Engineer: The target is a GYD domain superfamily protein, with this sequence: MPYYVILSTLTDDGRETLKENPERILEVNKEIEKMGIRVIQQFAVLGPYDFVNIVEAPDNITVMKMSVELGSRGTVQLMTMPAISVEELIKSLKV

The starting antibody Fv, numbered sequentially along each chain, is: VH: QVQLVQSGAEVKKPGSSVKVSCKASGGKFRYWIISWVRQAPGQGLEWMGGIRVSHGITNYAQKFQGRVTITADESTSTAYMELSSLRSEDTAVYYCARAGRYFGEFDFWGQGTLVTVSS VL: DIQMTQSPSSLSASVGDRVTITCRASQSIGILLNWYQQKPGKAPKLLIYAADILQSGVPSRFSGSGSGTDFTLTISSLQPEDFATYYCQQGNPSSSTFGQGTKVEIK

Structure prediction before any mutation:
């Protein structure tokens, strides 16, 4: 399955939700996995974004639907990058 | 602790309007979603609509579109539901409830307000 | 609006019974399905949210399952305080709907 790197920024509403219910992060991960998206790695980070997620998903449409669904709740904005591993890139260049 | 306290019971005549209040405490009301749910005697729960307090964005069930108005006053931490053109079938208990942002779960409820519509 | 259909409308059961209530959505709602218990004269009480997550303070005999259109609430061993009406709710924050309810009565 293709990889994606997803950078998340919390809105004010999202920050208040997490203060009240920090376990909501893992509960949303369960929802995402039921959509067919596997969360490989997830970090809370400092800087212009709040989370870095590395996921596998079957295609762009699946990730776009997840992004619209989560964004519509007014808690997060996602910046998503389709990705390949460095190993895959190296192999493709050695032909 | 989160608490929602509603205004008292009302008796109304057909064709009039009712406005029910829901005073919130125990958190930052401006970040809440307040929904209104009614229950006619012996009947099930019926979602009427809700408001995202911070932005004033409202959503209404299609059945009540045009008759219901939901508002919020951040300065008093109070939400309101006004139902116009009352009919006898609008006799019900009206609840306010807080809805979660992610899953829409109603985790806290007001005590309910009985509205009786009779001539 | 998304219609939510509960089954059965009512059931009779004994203390200790395993009780299963189902809820069907007219279109896929993902996992946005919440369950409530209501006793006469009281406001509803949240039991389960996001299809299978137990609300804090709710006994572990309650469980939920399902995704998409078909959902189930299970009470593994019915207790005297569980005789009530149960509702499912489609949890889209912008447009919500309840099932018609399932009354669980003592046999």
């Amino acid at each position: 399955m293709p990889y994606y790197v997803i950078l998340s920024t919390l809105t004010d509403d999202g920050r208040e939700t997490l203060k009240e219910n920090p376990e909501r992060i893992l509960e949303v991960n369960k929802e995402i996995e039921k959509m067919g998206i596997r969360v490989i790695q997830q970090f809370a980070v400092l800087g212009p974004y709040d989370f870095v997620n590395i996921v596998e998903a079957p295609d762009n449409i699946t990730v776009m639907k997840m992004s619209v669904e989560l964004g519509s709740r007014g808690t997060v904005q996602l910046m998503t990058m389709p990705a390949i591993s460095v190993e895959e890139l190296i192999k493709s260049l050695k032909v | 602790q989160v608490q929602l306290v509603q205004s008292g019971a009302e008796v109304k005549k057909p064709g009039s309007s009712v406005k029910v209040s829901c005073k919130a405490s125990g958190g930052k009301f401006r970040y809440w979603i307040i929904s209104w749910v009614r229950q006619a005697p012996g009947q099930g729960l019926e979602w009427m609509g809700g408001i995202r307090v911070s932005h004033g964005i409202t959503n209404y069930a299609q059945k009540f579109q045009g008759r219901v108005t939901i508002t919020a006053d951040e300065s008093t931490s109070t939400a309101y539901m006004e139902l116009s053109s009352l009919r006898s079938e609008d006799t019900a208990v009206y609840y306010c409830a807080r809805a979660g942002r992610y899953f829409g779960e109603f985790d806290f409820w007001g005590q309910g307000t009985l509205v009786t519509v009779s001539s | 609006d998304i219609q939510m259909t509960q089954s059965p409308s009512s059931l009779s059961a004994s203390v200790g019974d395993r009780v299963t209530i189902t809820c069907r959505a007219s279109q896929s709602i993902g996992i946005l399905l919440n369950w409530y218990q209501q006793k006469p004269g009281k406001a509803p009480k949240l039991l389960i949210y996001a299809a299978d997550i137990l609300q804090s303070g709710v006994p572990s005999r309650f469980s939920g399952s399902g995704s998409g259109t078909d959902f189930t609430l299970t009470i593994s061993s019915l207790q005297p305080e569980d005789f009530a009406t149960y509702y499912c709710q489609q949890g889209n924050p912008s447009s919500s709907t309840f099932g018609q309810g399932t009354k669980v009565e003592i046999k």

Analyst: The structures, and every gain, loss or tie in binding, are computed rather than measured.

Engineer: The first candidate changes VH Tyr31 to Asp, VH Ser54 to Thr and VL Ile53 to Phe. VH Tyr31 rests against target Asp12, Asp13 and Glu16, VH Ser54 grazes Asp13, and VL Ile53 lies against Glu27. Would these edits improve the binder?

Analyst: Probably not; it looks far worse, with no reliable placement on the target. An aspartate facing that acidic patch could be repelled, but the edits' effects can't be separated.

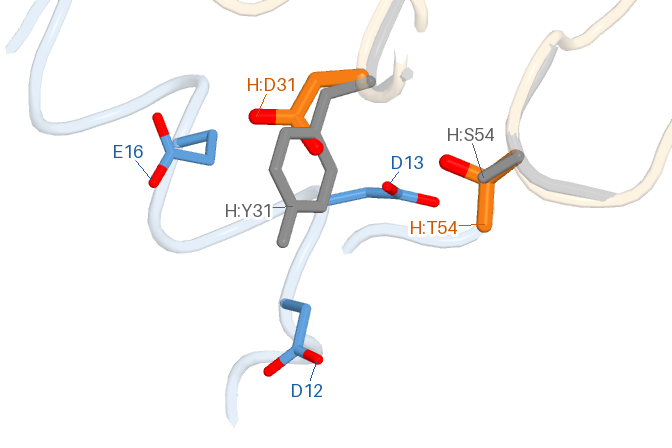
VH Tyr31 to Asp and Ser54 to Thr are overlaid on the parent's pose near target Asp12, Asp13 and Glu16, with old side chains gray, new ones orange and target residues blue. The close-ups each come from a single predicted structure, whose polar contacts are dashed; the text goes by what most predictions agree on, which may be fewer bonds.

Engineer: Next come VH Tyr31 to Ala, VH Tyr102 to Trp and VL Leu32 to Pro. VH Tyr102, in CDR-H3, nestles among target Thr17, Arg24, Val28, Arg73 and Thr75, hydrogen bonding to Thr75 and, through backbone, to Arg73. VL Leu32 only brushes Glu31, Glu69 and Arg73. Better or worse than the parent?

Analyst: Far worse, by prediction, and the pose is uncertain. Alanine gives up surface, tryptophan needs more room and proline constrains a loop; any could contribute.

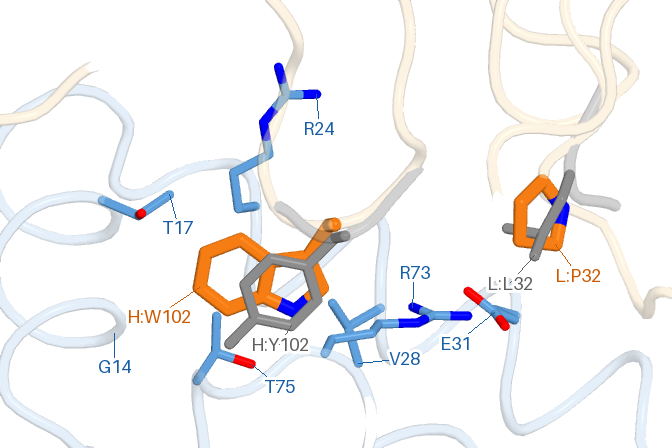
VH Tyr102 to Trp and VL Leu32 to Pro are shown with target Thr17, Arg24, Val28, Glu31, Arg73 and Thr75.

Engineer: Take VH Arg101 to Gly, VH Tyr102 to Phe and VL Ile31 to Val. VH Arg101 touches target Thr75 and forms a salt bridge with Asp13, while VL Ile31 leans on Glu31 and Lys34. Is binding lost?

Analyst: Yes, predicted binding declines sharply, and no trustworthy pose emerges. Glycine removes the salt bridge and may loosen CDR-H3, though this candidate alone can't assign blame.

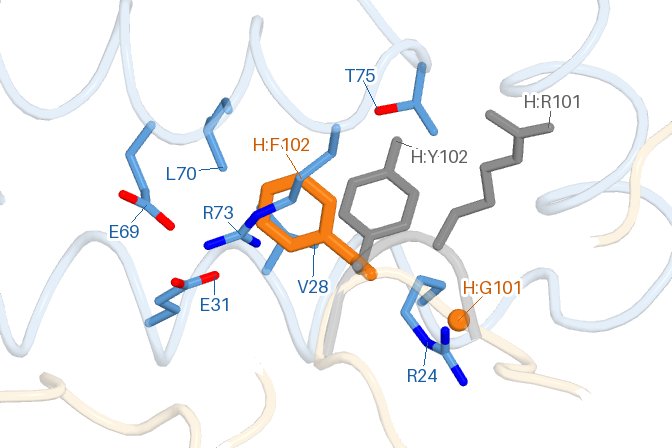
VH Tyr102 to Phe and Arg101 to Gly are overlaid on the parent's pose near target Arg24, Val28, Arg73 and Thr75.

Engineer: What about VH Arg101 to His alone, replacing that partner of target Asp13 and Thr75? Is it neutral?

Analyst: No, it's predicted to be beneficial, and it becomes the parent. Histidine still packs against Asp13 and Thr75, and trades the salt bridge for hydrogen bonds to Asp13 and Thr17. VH Arg52 also gains a hydrogen bond to the target's Arg73 backbone, and VH Ser54 one to Asp13. The compact polar ring may let neighboring loops settle closer.

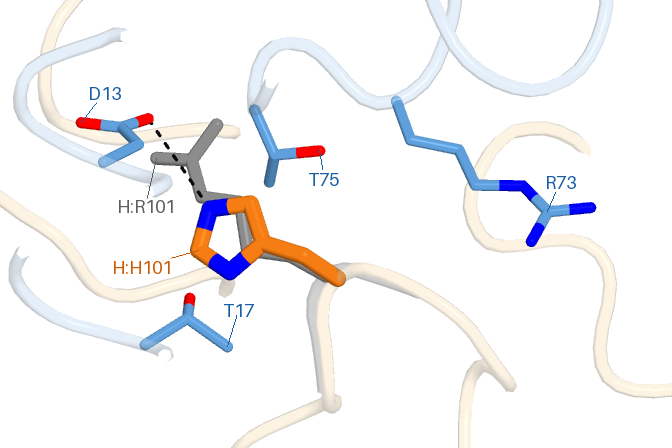
VH Arg101 to His is shown with target Asp13, Thr17, Arg73 and Thr75.

Engineer: Now VH Lys28 to Gly, VH Phe103 to Val and VL Leu32 to Val. VH Lys28 pairs with target Glu16 but sits near the like-charged Lys19. VH Phe103 covers Arg24, Glu27, Val28 and Glu31, and VL Leu32 still makes only glancing contact. Would this help?

Analyst: Probably not; it looks much worse, and its position on the target is unresolved. Every edit shrinks a side chain, so lost packing and the lost charge pair are both plausible causes.

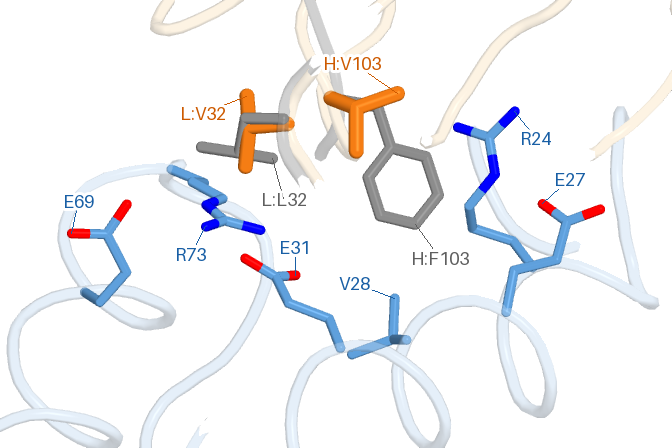
VH Phe103 to Val and VL Leu32 to Val are overlaid on the parent's pose near target Arg24, Glu27, Val28, Glu31 and Arg73.

Engineer: VH Tyr102 to Phe and VL Ile31 to Val return, with VL Ser95 to Ala. The tyrosine hydrogen bonds to target Thr75, the isoleucine touches Glu31 and Lys34, and the serine has no stable contact. How does this compare with the parent?

Analyst: Predicted binding is better, and all three edits carry forward. VH Phe102 loses the Thr75 hydrogen bond, keeps the backbone bond to Arg73 and reaches Leu18. VL Val31 keeps the same partners, and VL Ala95 has no steady ones. VL Asp52 gains a salt bridge to Lys34, while VH His101 loses its Asp13 hydrogen bond and VH Phe103 its Glu31 contact.

No single edit earns the credit. The result does cast suspicion on VH Gly101 in the earlier candidate that shared two of these edits.

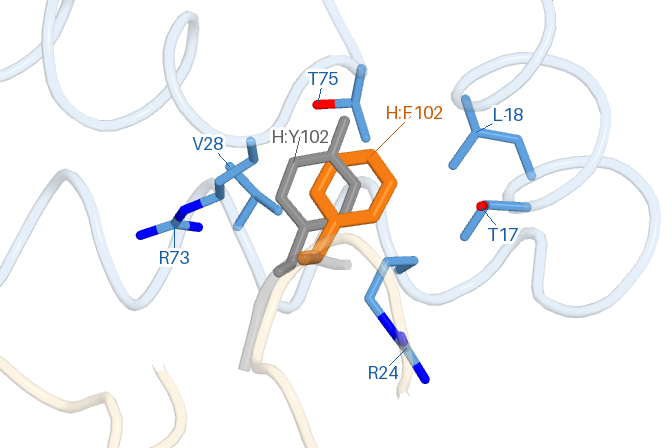
VH Tyr102 to Phe is shown with target Thr17, Leu18, Arg24, Val28, Arg73 and Thr75.

Engineer: Consider VH Tyr31 to Gly, VH His101 to Asp and VL Leu32 to His. Here VH Tyr31 touches target Asp12 and Glu16, VH His101 touches Asp13 and Thr75, and VL Leu32 skims Glu31, Glu69 and Arg73. Does binding suffer?

Analyst: Yes, it's expected to fall steeply, with no dependable pose. Aspartate would put negative charge beside Asp13, and glycine removes a ring's packing, but neither is isolated.

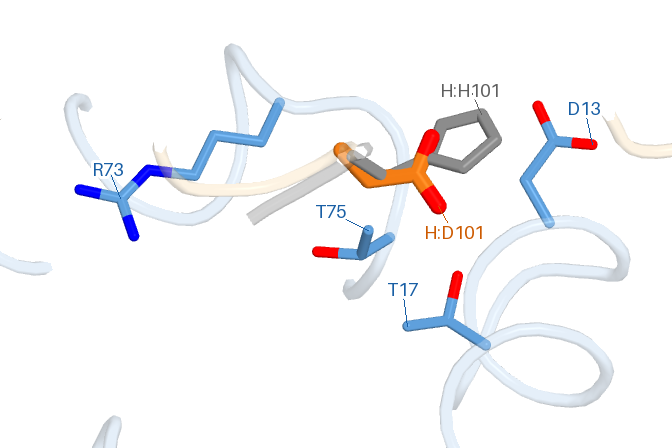
VH His101 to Asp is overlaid on the parent's pose near target Asp13, Thr17, Arg73 and Thr75.

Engineer: Then VH Phe102 to Glu. The ring packs against target Thr17, Leu18, Arg24, Val28 and Thr75, with the backbone bond to Arg73. Is that a neutral change?

Analyst: No, it's a computed improvement, giving a new parent. Glutamate packs against Arg24, Val28, Arg73 and Thr75, keeps the backbone bond and restores a hydrogen bond to Thr75. VH His101 regains its Asp13 bond, and VH Phe103 its Glu31 contact. The flanking arginines probably suit a negative charge, although no salt bridge is modelled. This site apparently doesn't need a ring.

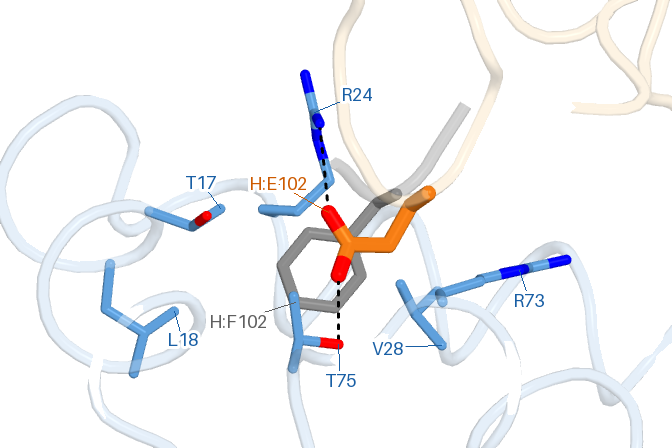
VH Phe102 to Glu is shown with target Thr17, Leu18, Arg24, Val28, Arg73 and Thr75.

Engineer: Would VH Tyr31 to Asn, VH Glu105 to Ser and VL Ile53 to Arg make a better binder? The tyrosine covers target Asp12, Asp13 and Glu16, the glutamate forms a salt bridge with Arg24, and the isoleucine meets Glu27.

Analyst: Probably not; it looks far weaker and has no convincing pose. Losing the ring or the Arg24 pairing could matter. Every replacement of VH Tyr31 so far accompanies a large predicted loss, but always alongside other edits.

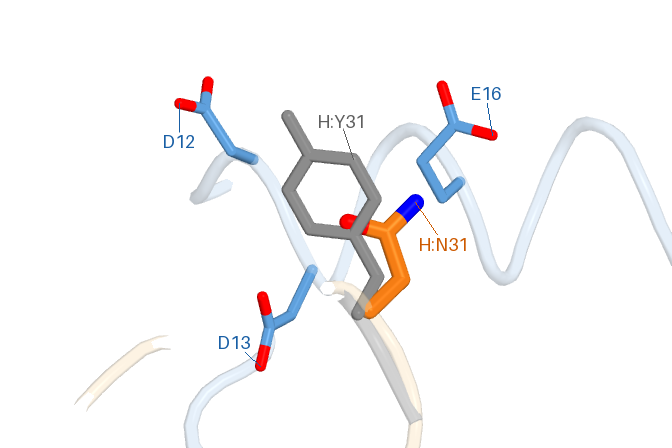
VH Tyr31 to Asn is overlaid on the parent's pose near target Asp12, Asp13 and Glu16.

Engineer: VH Ser54, in CDR-H2, hydrogen bonds to target Asp13. Would VH Ser54 to His bind better or worse?

Analyst: Neither; the prediction is about the same, so serine stays. Histidine keeps the bond, and VH His55 gains one to Asp13 as VH His101 loses its own. Asp13 seems simply to exchange partners.

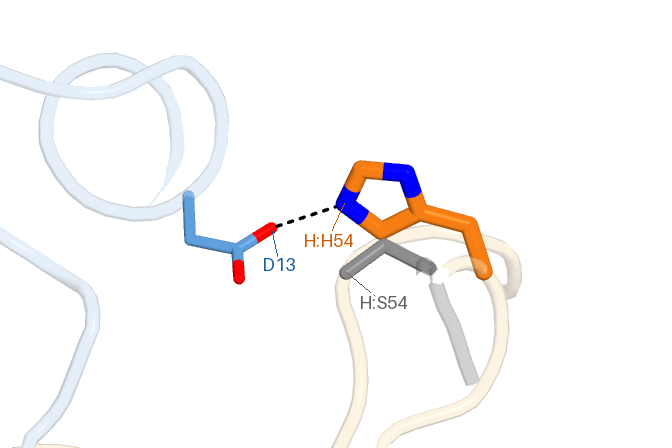
VH Ser54 to His is shown with target Asp13.

Engineer: Is binding lost with VH Phe103 to Asp? That ring lies across target Arg24, Glu27, Val28 and Glu31.

Analyst: Yes, the predicted drop is large, and the Fv can't be placed with confidence. Aspartate probably covers Val28 poorly and repels Glu27 and Glu31. An acid that suits one position needn't suit the next.

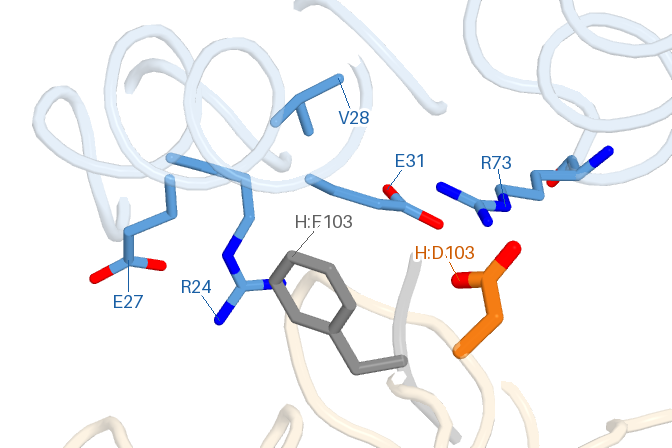
VH Phe103 to Asp is overlaid on the parent's pose near target Arg24, Glu27, Val28 and Glu31.

Engineer: VL Asp52, in CDR-L2, forms salt bridges with target Lys30 and Lys34. Is VL Asp52 to Leu neutral?

Analyst: No, it's predicted to be highly detrimental, leaving the pose in doubt. Leucine is similar in shape but uncharged, which suggests these lysines need a negative partner.

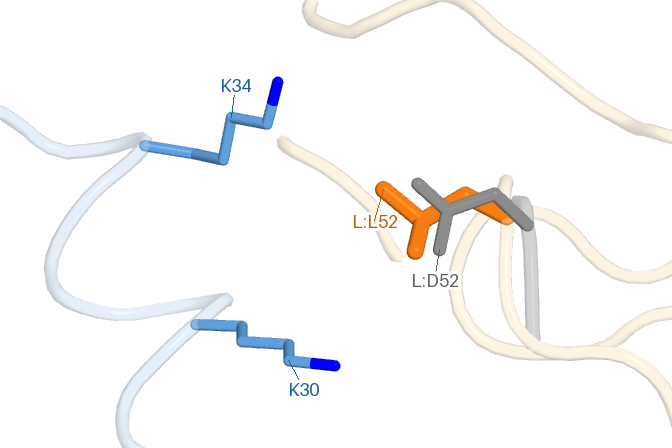
VL Asp52 to Leu is shown with target Lys30 and Lys34.

Engineer: VH Arg52 packs against target Arg73 and hydrogen bonds to the backbone of Ser72 and Arg73. Would VH Arg52 to Asp be an improvement?

Analyst: Probably not; it looks far worse, with no settled pose. Although Arg73 is positive, the hydrogen bonds likely go to backbone carbonyls, which need a donor. Aspartate is short and offers only acceptors.

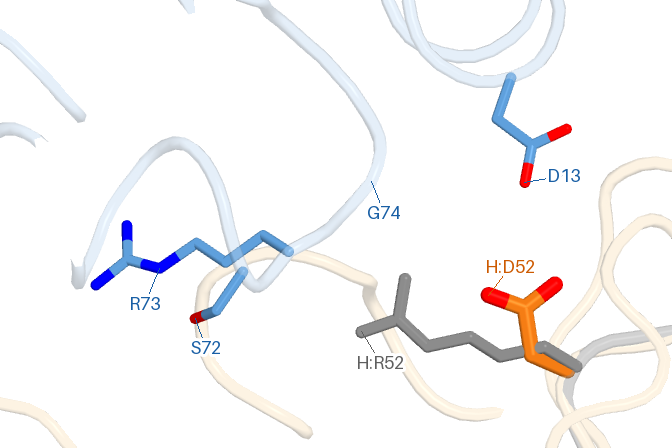
VH Arg52 to Asp is overlaid on the parent's pose near target Asp13, Ser72, Arg73 and Gly74.

Engineer: VH Arg98, at the base of CDR-H3, forms a salt bridge with target Glu20. Is VH Arg98 to Leu better or worse than the parent?

Analyst: Much worse, as modelled. Leucine makes no consistent contact with the target. The missing salt bridge is the likely cause, though arginine here may also support the loop.

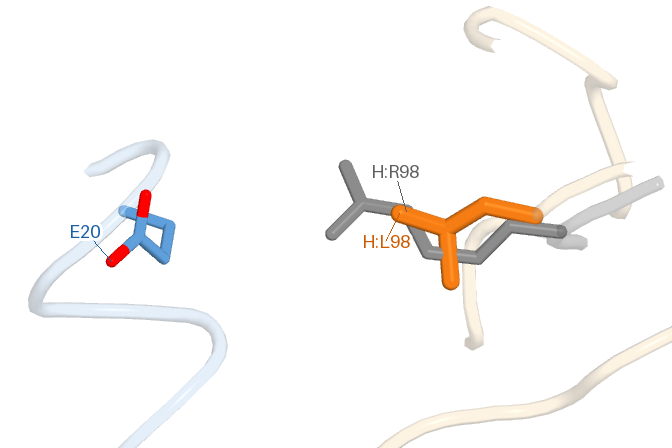
VH Arg98 to Leu is shown with target Glu20.

Engineer: Take VH Arg52 to Lys, VH Glu105 to Met and VL Tyr49 to Ile. The arginine holds the target's Ser72 and Arg73 backbone, and the glutamate pairs with Arg24. The framework tyrosine packs against Glu27 and hydrogen bonds to it. Is binding lost?

Analyst: Yes, predicted binding falls heavily, and no credible pose remains. Lysine keeps the charge but lacks arginine's broad donor group, while the other edits remove polar partners. Their shares can't be told apart.

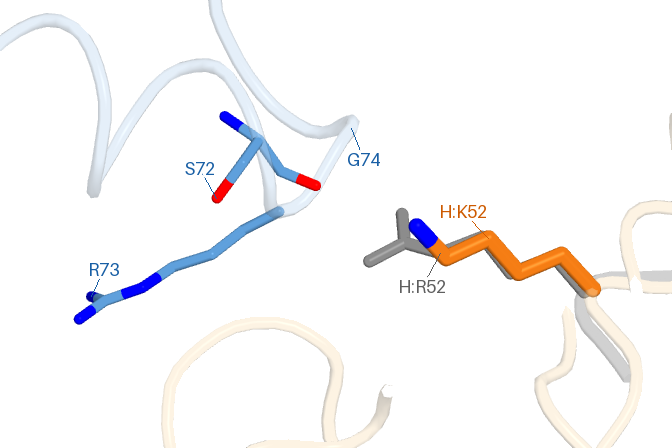
VH Arg52 to Lys is overlaid on the parent's pose near target Ser72, Arg73 and Gly74.

Engineer: Which design comes out best overall?

Analyst: The one carrying VH Arg101 to His, VH Tyr102 to Glu by way of Phe, VL Ile31 to Val and VL Ser95 to Ala. It's predicted to bind far better than the start, with a confidently modelled interface.

Its sequence is: VH: QVQLVQSGAEVKKPGSSVKVSCKASGGKFRYWIISWVRQAPGQGLEWMGGIRVSHGITNYAQKFQGRVTITADESTSTAYMELSSLRSEDTAVYYCARAGHEFGEFDFWGQGTLVTVSS VL: DIQMTQSPSSLSASVGDRVTITCRASQSIGVLLNWYQQKPGKAPKLLIYAADILQSGVPSRFSGSGSGTDFTLTISSLQPEDFATYYCQQGNPSASTFGQGTKVEIK

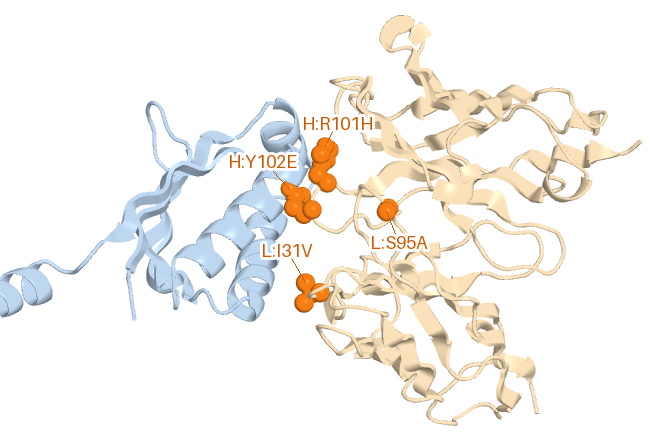
The final complex shows the target in pale blue, the binder in pale orange and the side chains that differ from the start as orange spheres.

Engineer: So what does this target want from a binder?

Analyst: The predictions favor charges matched locally across a mostly helical surface. In CDR-H3, that means VH Arg98 opposite target Glu20, a compact hydrogen-bonding VH His101 beside Asp13, and an acidic VH Glu102 between Arg24 and Arg73, bonded to Thr75. They also favor the hydrophobic VH Phe103 over Val28, the long donor VH Arg52 at the Ser72 and Arg73 backbone, and the acidic VL Asp52 facing Lys30 and Lys34. VH position 54 accepts serine or histidine.

VH Lys28, VH Tyr31, VH Glu105 and VL Tyr49 look worth keeping, though they change only in combinations. The predictions argue against aspartate at VH 52 or 103, against leucine in place of the salt-bridging VH Arg98 or VL Asp52, and, less surely, against acids beside the target's Asp12, Asp13 and Glu16.